Designing a minibinder against a GyrI-like protein

The target is a GyrI-like domain-containing protein from Bacillota. Its site is a broad surface of strands bordered by helices and loops, offering backbone hydrogen bonds, nonpolar patches and scattered charges. All structures and outcomes here are model predictions, and experiments might show something different.

Target sequence: MLPKKGPAPEGYHEYSIFPLEGVWDLSEKGRSQAALDKNELVYTIMIRQPEFVTPDLAGSIMEKLQHTKPHPLLQKAVFGSSEDGPSVQMLHTGPYDEEPASFRKMEQYCAEHGLRRLSKTHREIHLTDARRTQPEKLKTVLRFLAAEET

Starting binder, 72 residues: REYYFYDDDDVPVLGEKDVFFSKVKFKVDFIAIKKTDPPNFEEALEDDAEALRTAGGGFYIEMFKADFKKYQ

Backbone model:
Amino acid sequence: MLPKKGPAPEGYHEYSIFPLEGVWDLSEKGRSQAALDKNELVYTIMIRQPEFVTPDLAGSIMEKLQHTKPHPLLQKAVFGSSEDGPSVQMLHTGPYDEEPASFRKMEQYCAEHGLRRLSKTHREIHLTDARRTQPEKLKTVLRFLAAEET
Amino acid sequence: REYYFYDDDDVPVLGEKDVFFSKVKFKVDFIAIKKTDPPNFEEALEDDAEALRTAGGGFYIEMFKADFKKYQ
Repeated sequence: MLPKKGPAPEGYHEYSIFPLEGVWDLSEKGRSQAALDKNELVYTIMIRQPEFVTPDLAGSIMEKLQHTKPHPLLQKAVFGSSEDGPSVQMLHTGPYDEEPASFRKMEQYCAEHGLRRLSKTHREIHLTDARRTQPEKLKTVLRFLAAEET
Repeated sequence: REYYFYDDDDVPVLGEKDVFFSKVKFKVDFIAIKKTDPPNFEEALEDDAEALRTAGGGFYIEMFKADFKKYQ
């Protein structure tokens, strides 16, 4: 909802909240196992913020939200920044259970182009809302860090 | 519905189905919830996502209220 027409902050022209993102990793126990154990998955989920959102602004808003729309997990929410370095990316269209096939394509791409995957972690950017999107129509950007072999 | 990737200038670009390598860094400022031990993974993820979407929506609403006060 927009309160009034007038000059907007820088970046206000963005129509919607940024897509849900997640960074997925494994616990140390999970890293030592040959097979994927879903119980050893760890994750950080996030919503990107426009550049005009400063740490002070984010803190003020989160404090207000504690009083107006409390949620058990809101206390664990933090404002932060991160950078991904050079990465291999792919748009995955379809069910989440089919993501291993996309990751295999990404790994094959690395082998064919002299690239090496740097970490078992990966980022997912959920361009579609899973609550309102049929599984075969889901669109998810998959990204992992990679570097040139040479 | 224009957001797939974010380049160095935080400009969303359409995703491609082909695999590609990008040397540009992908910077993001965010509101996040970190989990290191998710016992009921699928259910916990949806609750965490809903909480985070609510917080993100709260930012847009509060930004609009602050803007409104600025122009009174």

The binder's short first strand, residues 20 to 22, pairs with target Ser87 and Gln89. Its second, residues 26 to 35, runs between two target strands, and its first helix lies across the neighboring surface. Each candidate adds several substitutions at once to the best design so far, so explanations for any single one are inferences.

The first candidate, K25R, D29K, F41Y and R53Y, ranks far higher than the start. Binder Arg25 forms a salt bridge with target Glu83, and Lys29 trades a hydrogen bond to target Ser81 for bonds to the backbone of Glu51 and Val53. Binder Tyr41 also bonds to target backbone, while Tyr53 removes a positive charge beside target Arg131. Better charge matching probably contributes, and all four are kept.

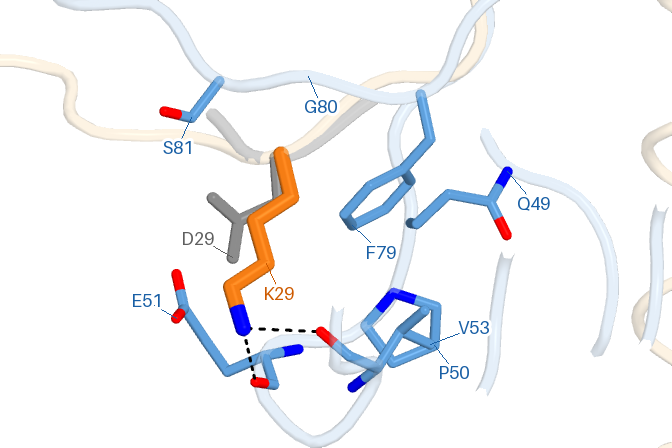
D29K, with the old side chain in gray, the new in orange, and target residues including Glu51, Val53 and Ser81 in blue. Throughout, dashed lines are the polar contacts of just the one model drawn; a bond that most other predictions lack is treated as absent in the text.

With Y6F, K35Q, M63L and F64M, the design is predicted to bind more tightly. Binder Leu63 stays against target Phe52, Val53 and Ile61, exchanging Leu57 for Tyr15 and Pro50, so its branched shape may suit this nonpolar patch. Binder Gln35 preserves the pairing with target Tyr43, though position 6 leaves target Arg48. These substitutions carry forward.

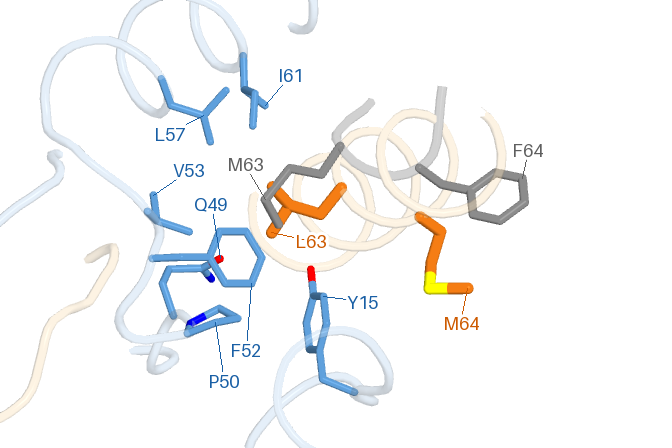
M63L and F64M near target Tyr15, Phe52, Val53 and Ile61.

Combining F21I, I33D, Y41M and Y71H is predicted to be very harmful. Binder Phe21 had rested among target Val88, Leu115 and Ala146, and binder Ile33 against target Lys76 and Ala77. Losing the ring or adding a charge could be costly, but the candidate cannot be placed reliably, so its contacts are unknown.

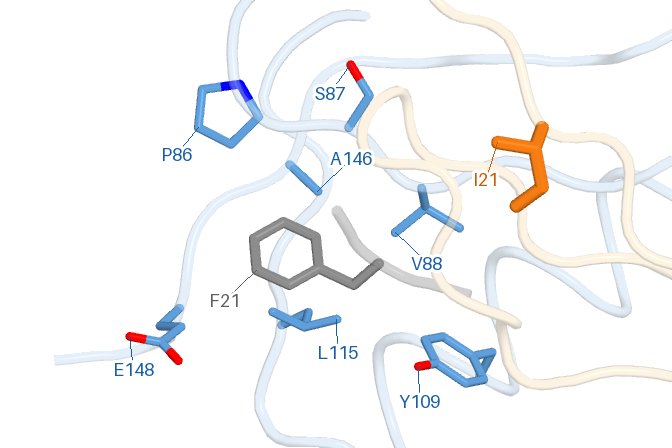
F21I near target Val88, Tyr109, Leu115 and Ala146.

The candidate with L14F, K29Q, F30W and L63F ranks lower. Binder Trp30 adds a hydrogen bond to target Ser82, and Phe63 reaches target Leu2 and Tyr12. Binder Gln29, however, gives up the lysine's charge and its contacts with target Glu51, which may outweigh those gains.

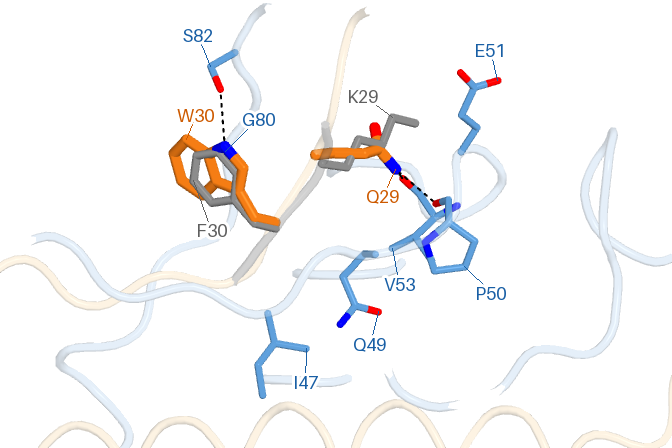
F30W and K29Q beside target Gln49, Glu51, Val53 and Ser82.

F21Y, K29L, Q35L and A55G make a much poorer predicted binder. No dependable bound arrangement emerges, leaving only general chemistry as a guide. Leucine at binder position 29 cannot donate side-chain hydrogen bonds, glycine tends to loosen a helix, and a hydroxyl at position 21 may fit its nonpolar surroundings badly.

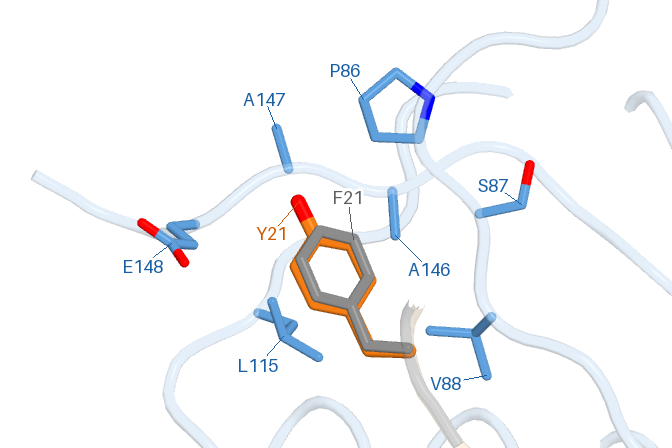
F21Y among target Pro86, Val88, Leu115 and Ala146.

After E2K, K23E, V28A and L52P, the design is predicted to bind far more weakly. Binder Glu23 faces target Glu148 with a like charge where lysine made a salt bridge. Binder Pro52 loses the leucine's packing against target Ile45, Met46 and Ile47 and may distort the helix. The binder shifts, although its Ala28 keeps the valine's contacts.

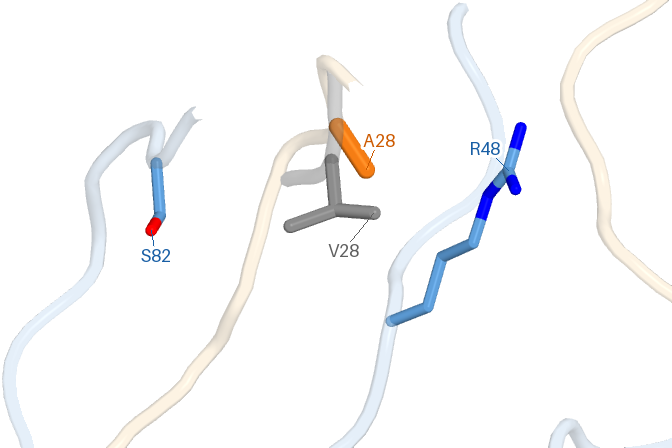
V28A with target Arg48 and Ser82.

The set R1Y, K29R, G58M and L63Y ranks far lower. Binder Arg29 retains the lysine's hydrogen bonds but no longer lies against target Glu51, and binder Glu50 and Ala51 leave target His71. Yet binder Met58 and Tyr63 both gain interactions, so the contacts do not readily explain so large a drop.

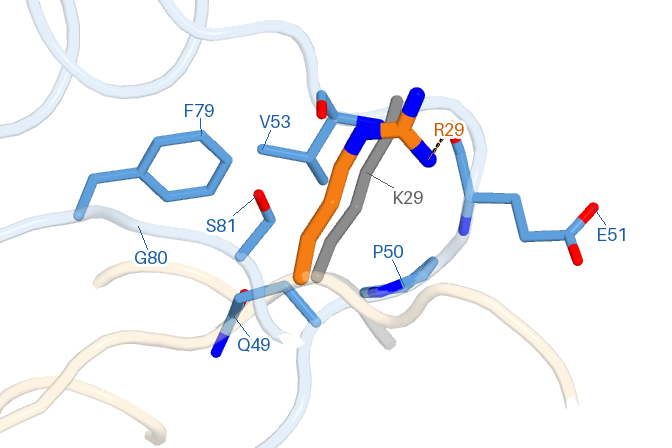
K29R near target Gln49, Glu51, Val53 and Phe79.

Introducing F21Q, K29Y, K34N and D47T is predicted to be strongly harmful. Of the phenylalanine's many partners, binder Gln21 retains only target Leu115, and Tyr29 loses the bonds to target Glu51 and Val53. New hydrogen bonds from binder Asn34 to target Tyr43 and Thr44 apparently cannot compensate.

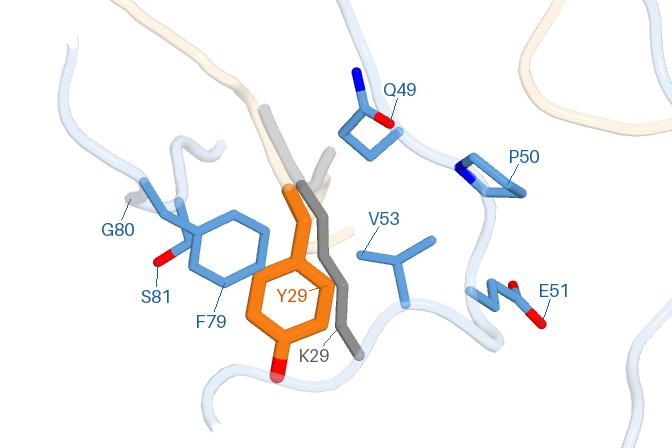
K29Y alongside target Glu51, Val53, Phe79 and Ser81.

F26I, P39S and G56D give a better predicted binder. Where glycine only grazed the surface, binder Asp56 rests against target Ile47 and hydrogen bonds to Gln49; it may also steady the helix. Binder Ile26 loses the ring's packing with target Asp84 and Arg143 but keeps the backbone pairing. This becomes the best design so far.

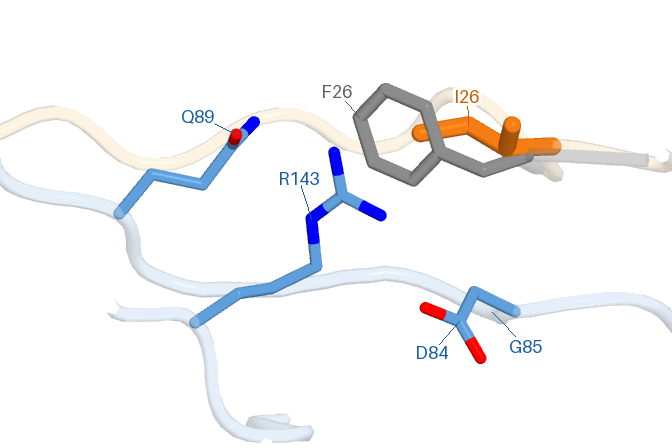
F26I next to target Asp84, Gln89 and Arg143.

Together, Y4A, D56N, F68Y and K69D are predicted to be harmless, leaving the rank about the same. Binder Asn56 meets target Ile47 and Gln49 just as aspartate did, suggesting that the charge is dispensable. The other three positions had only light contacts. With no clear gain, the substitutions are not adopted.

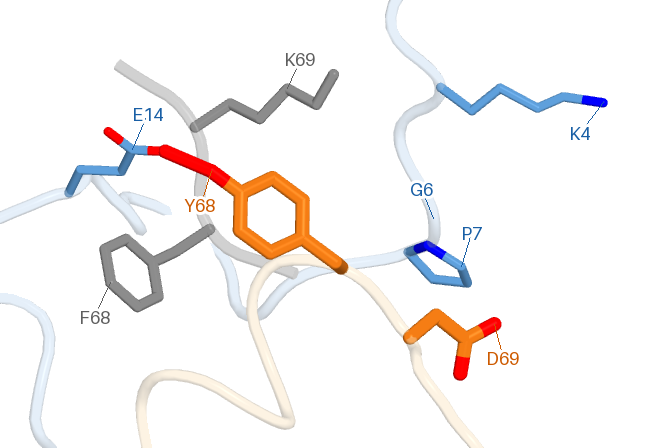
F68Y and K69D with target Lys4, Gly6, Pro7 and Glu14.

A candidate bearing K34R, A51G, A55K and E62I ranks far lower. Binder Ile62 loses the salt bridge to target Lys64, and Gly51 no longer reaches target Leu73. Binder Ala55 had sat near target Leu65, Leu74 and Ala77, where a long charged lysine may not fit. The binder settles into a different position.

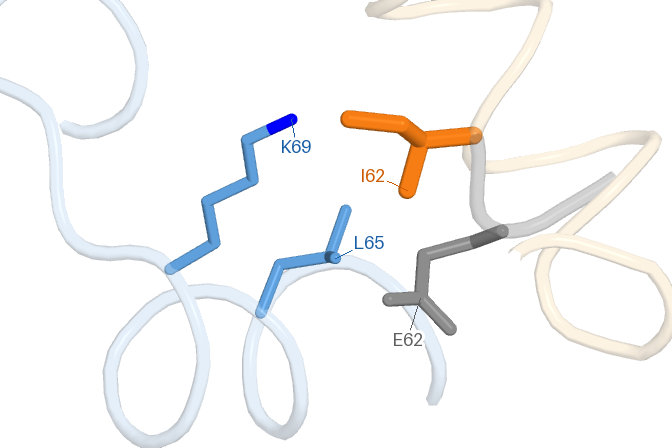
E62I shown with target Leu65 and Lys69.

With S22D, I31Y, E62D and L63M, predicted binding is much weaker. The placement is too uncertain to read new contacts. Binder Ser22 and Ile31 both paired with target strands, and aspartate favors strands poorly, while tyrosine may crowd the space by target Gln49 and Phe79.

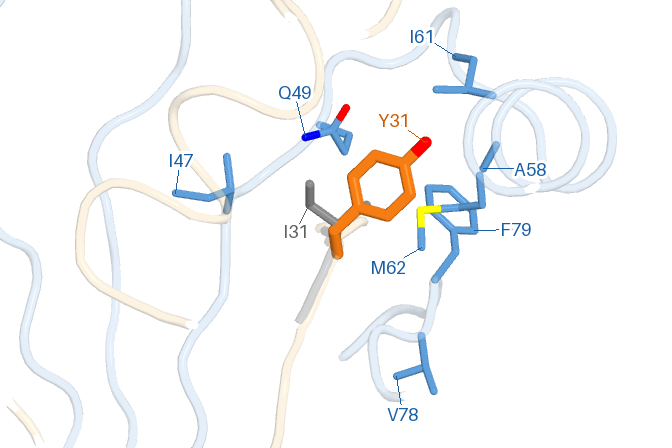
I31Y amid target Ile47, Gln49, Met62 and Phe79.

F20E, L52M and F59Q are predicted to do considerable harm. Binder Phe59 had covered target Ala58, Ile61, Met62 and Leu65, and binder Leu52 target residues 45 to 47. Neither replacement holds a stable contact, and the binder moves. Its helix seems to depend on this nonpolar packing.

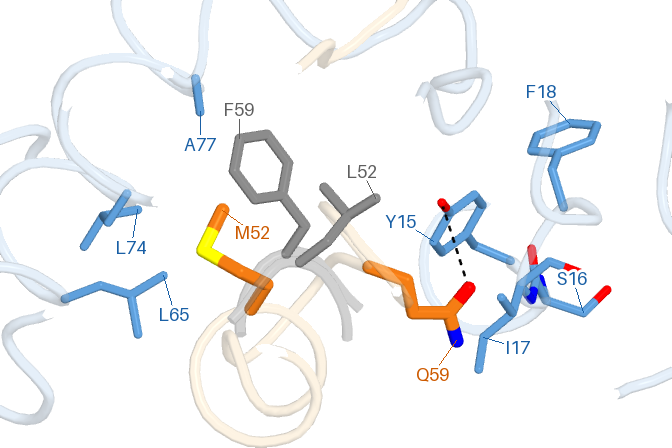
F59Q and L52M with target Tyr15, Ile17, Leu65 and Leu74.

The combination K23R, K34L, A44E and L45M is a poorer predicted binder. Binder Arg23 preserves the salt bridge with target Glu148. The cost more likely lies in the helix, where binder position 44 loses a backbone hydrogen bond to target Tyr43 and Met45 lacks the leucine's contact with target Ile45.

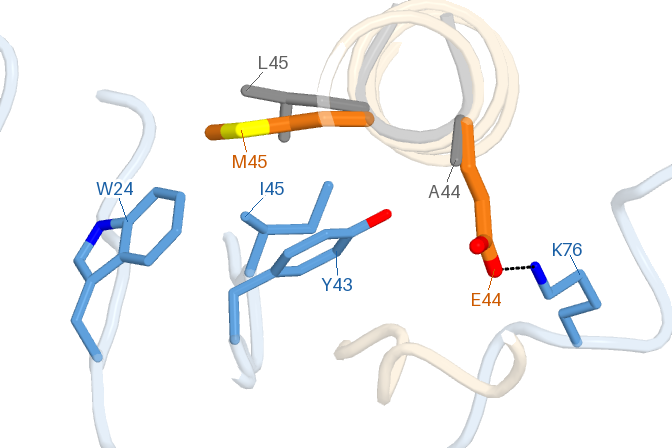
L45M and A44E by target Trp24, Tyr43 and Ile45.

Making V19F, Q35N and F59S sends the design far lower in rank. Binder Ser59 only brushes the target helix that phenylalanine covered, and Phe19 loses the valine's contact with target Met106. An extra hydrogen bond from binder Asn35 to target Tyr43 appears a poor exchange for that packing.

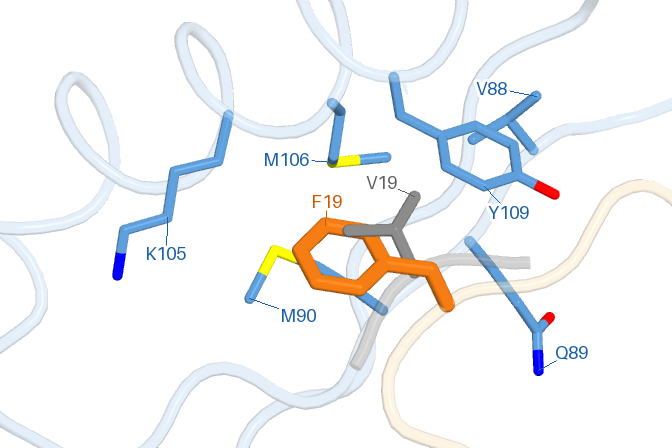
V19F near target Met90, Met106 and Tyr109.

V28G, I31L, A49L and K65G are predicted to be helpful. Binder Leu49 extends to target Leu20 and Ile45, where alanine only skimmed Ile45, a plausible source of the gain. Binder Leu31 keeps the isoleucine's partners, and Gly28 gives up packing with target Arg48 while still pairing with Ser82. All four join the best design so far.

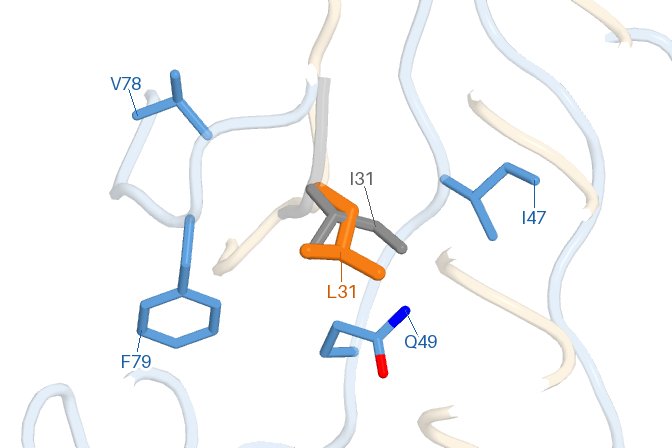
I31L beside target Ile47, Gln49, Val78 and Phe79.

Adding F20S, Y41F, L49N and E50L yields a far poorer predicted binder. Polar Asn49 in the binder loses target Leu20 and Ile45, and binder Phe41 loses target Lys38 and Leu41. Binder Ser20 keeps only its backbone bond to target Gln89. The binder is displaced, perhaps because its helix has less to hold it.

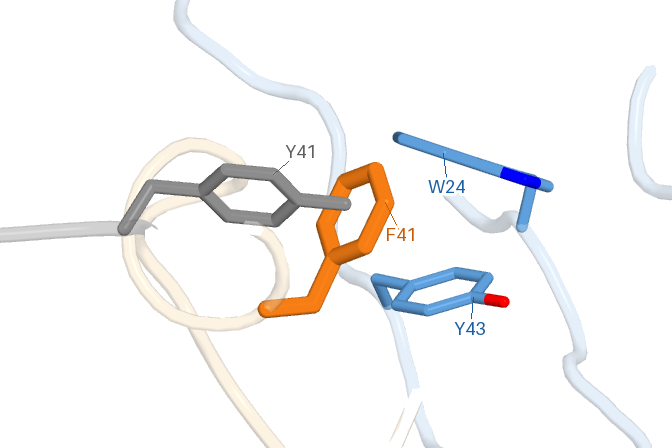
Y41F with target Trp24 and Tyr43.

The candidate carrying F5D, V19R, K27H and I33W is predicted to bind more weakly. Binder Trp33 keeps its neighbors and adds target Leu73. Binder Arg19, though, leaves target Met106 and Tyr109 for Lys105, whose salt bridge with binder Asp18 disappears. A positive charge probably suits this spot poorly.

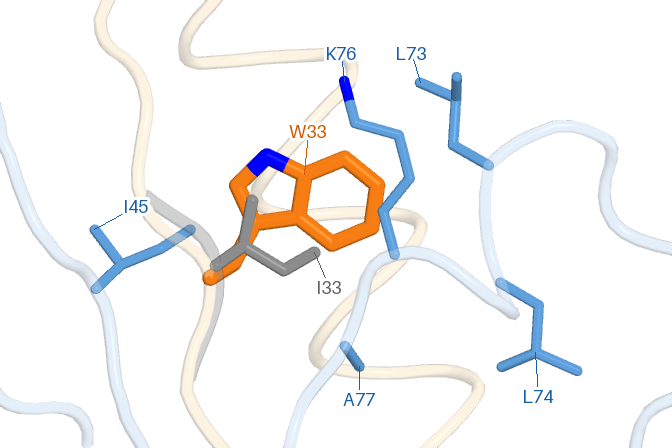
I33W among target Ile45, Leu73, Lys76 and Ala77.

The best design overall is the candidate that introduced V28G, I31L, A49L and K65G on top of the earlier retained substitutions. It ranks far higher than the start, and its interface is predicted with confidence.

Final sequence: REYYFFDDDDVPVLGEKDVFFSKVRIKGKFLAIKQTDPSNYEEALEDDLEALYTADGGFYIELMGADFKKYQ

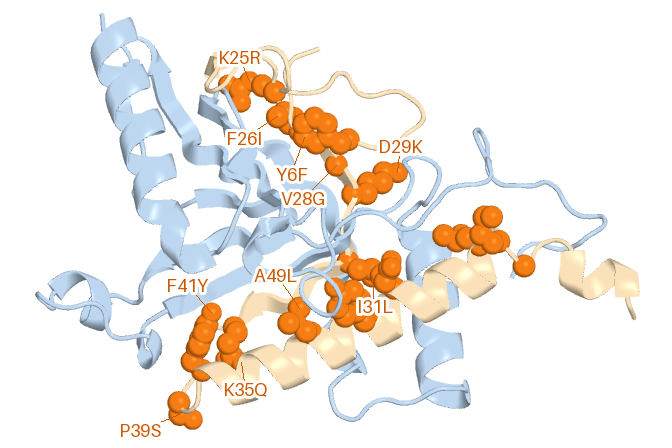
The whole final complex, with the target in pale blue, the binder in pale orange, and side chains that differ from the start as orange spheres.

For this target, the predictions favor backbone pairing along binder residues 20 to 22 and 26 to 35, supported by well-fitted nonpolar side chains, although no substitution was tested alone. In and beside the strands, the binder does best with compact Val19, aromatic Phe21 and aliphatic residues at 31 and 33. Along its helix, leucines at 45, 49, 52 and 63, together with Phe59, cover the target's nonpolar patches.

The favored polar residues have specific partners: binder Lys23 and Arg25 with target Glu148 and Glu83, binder Asp18 and Glu62 with target Lys105 and Lys64, binder Lys29 with the target backbone, and aspartate or asparagine at binder position 56 with target Gln49. The predictions argue against placing like charges together, putting polar side chains at the nonpolar anchors, or interrupting the helix with proline.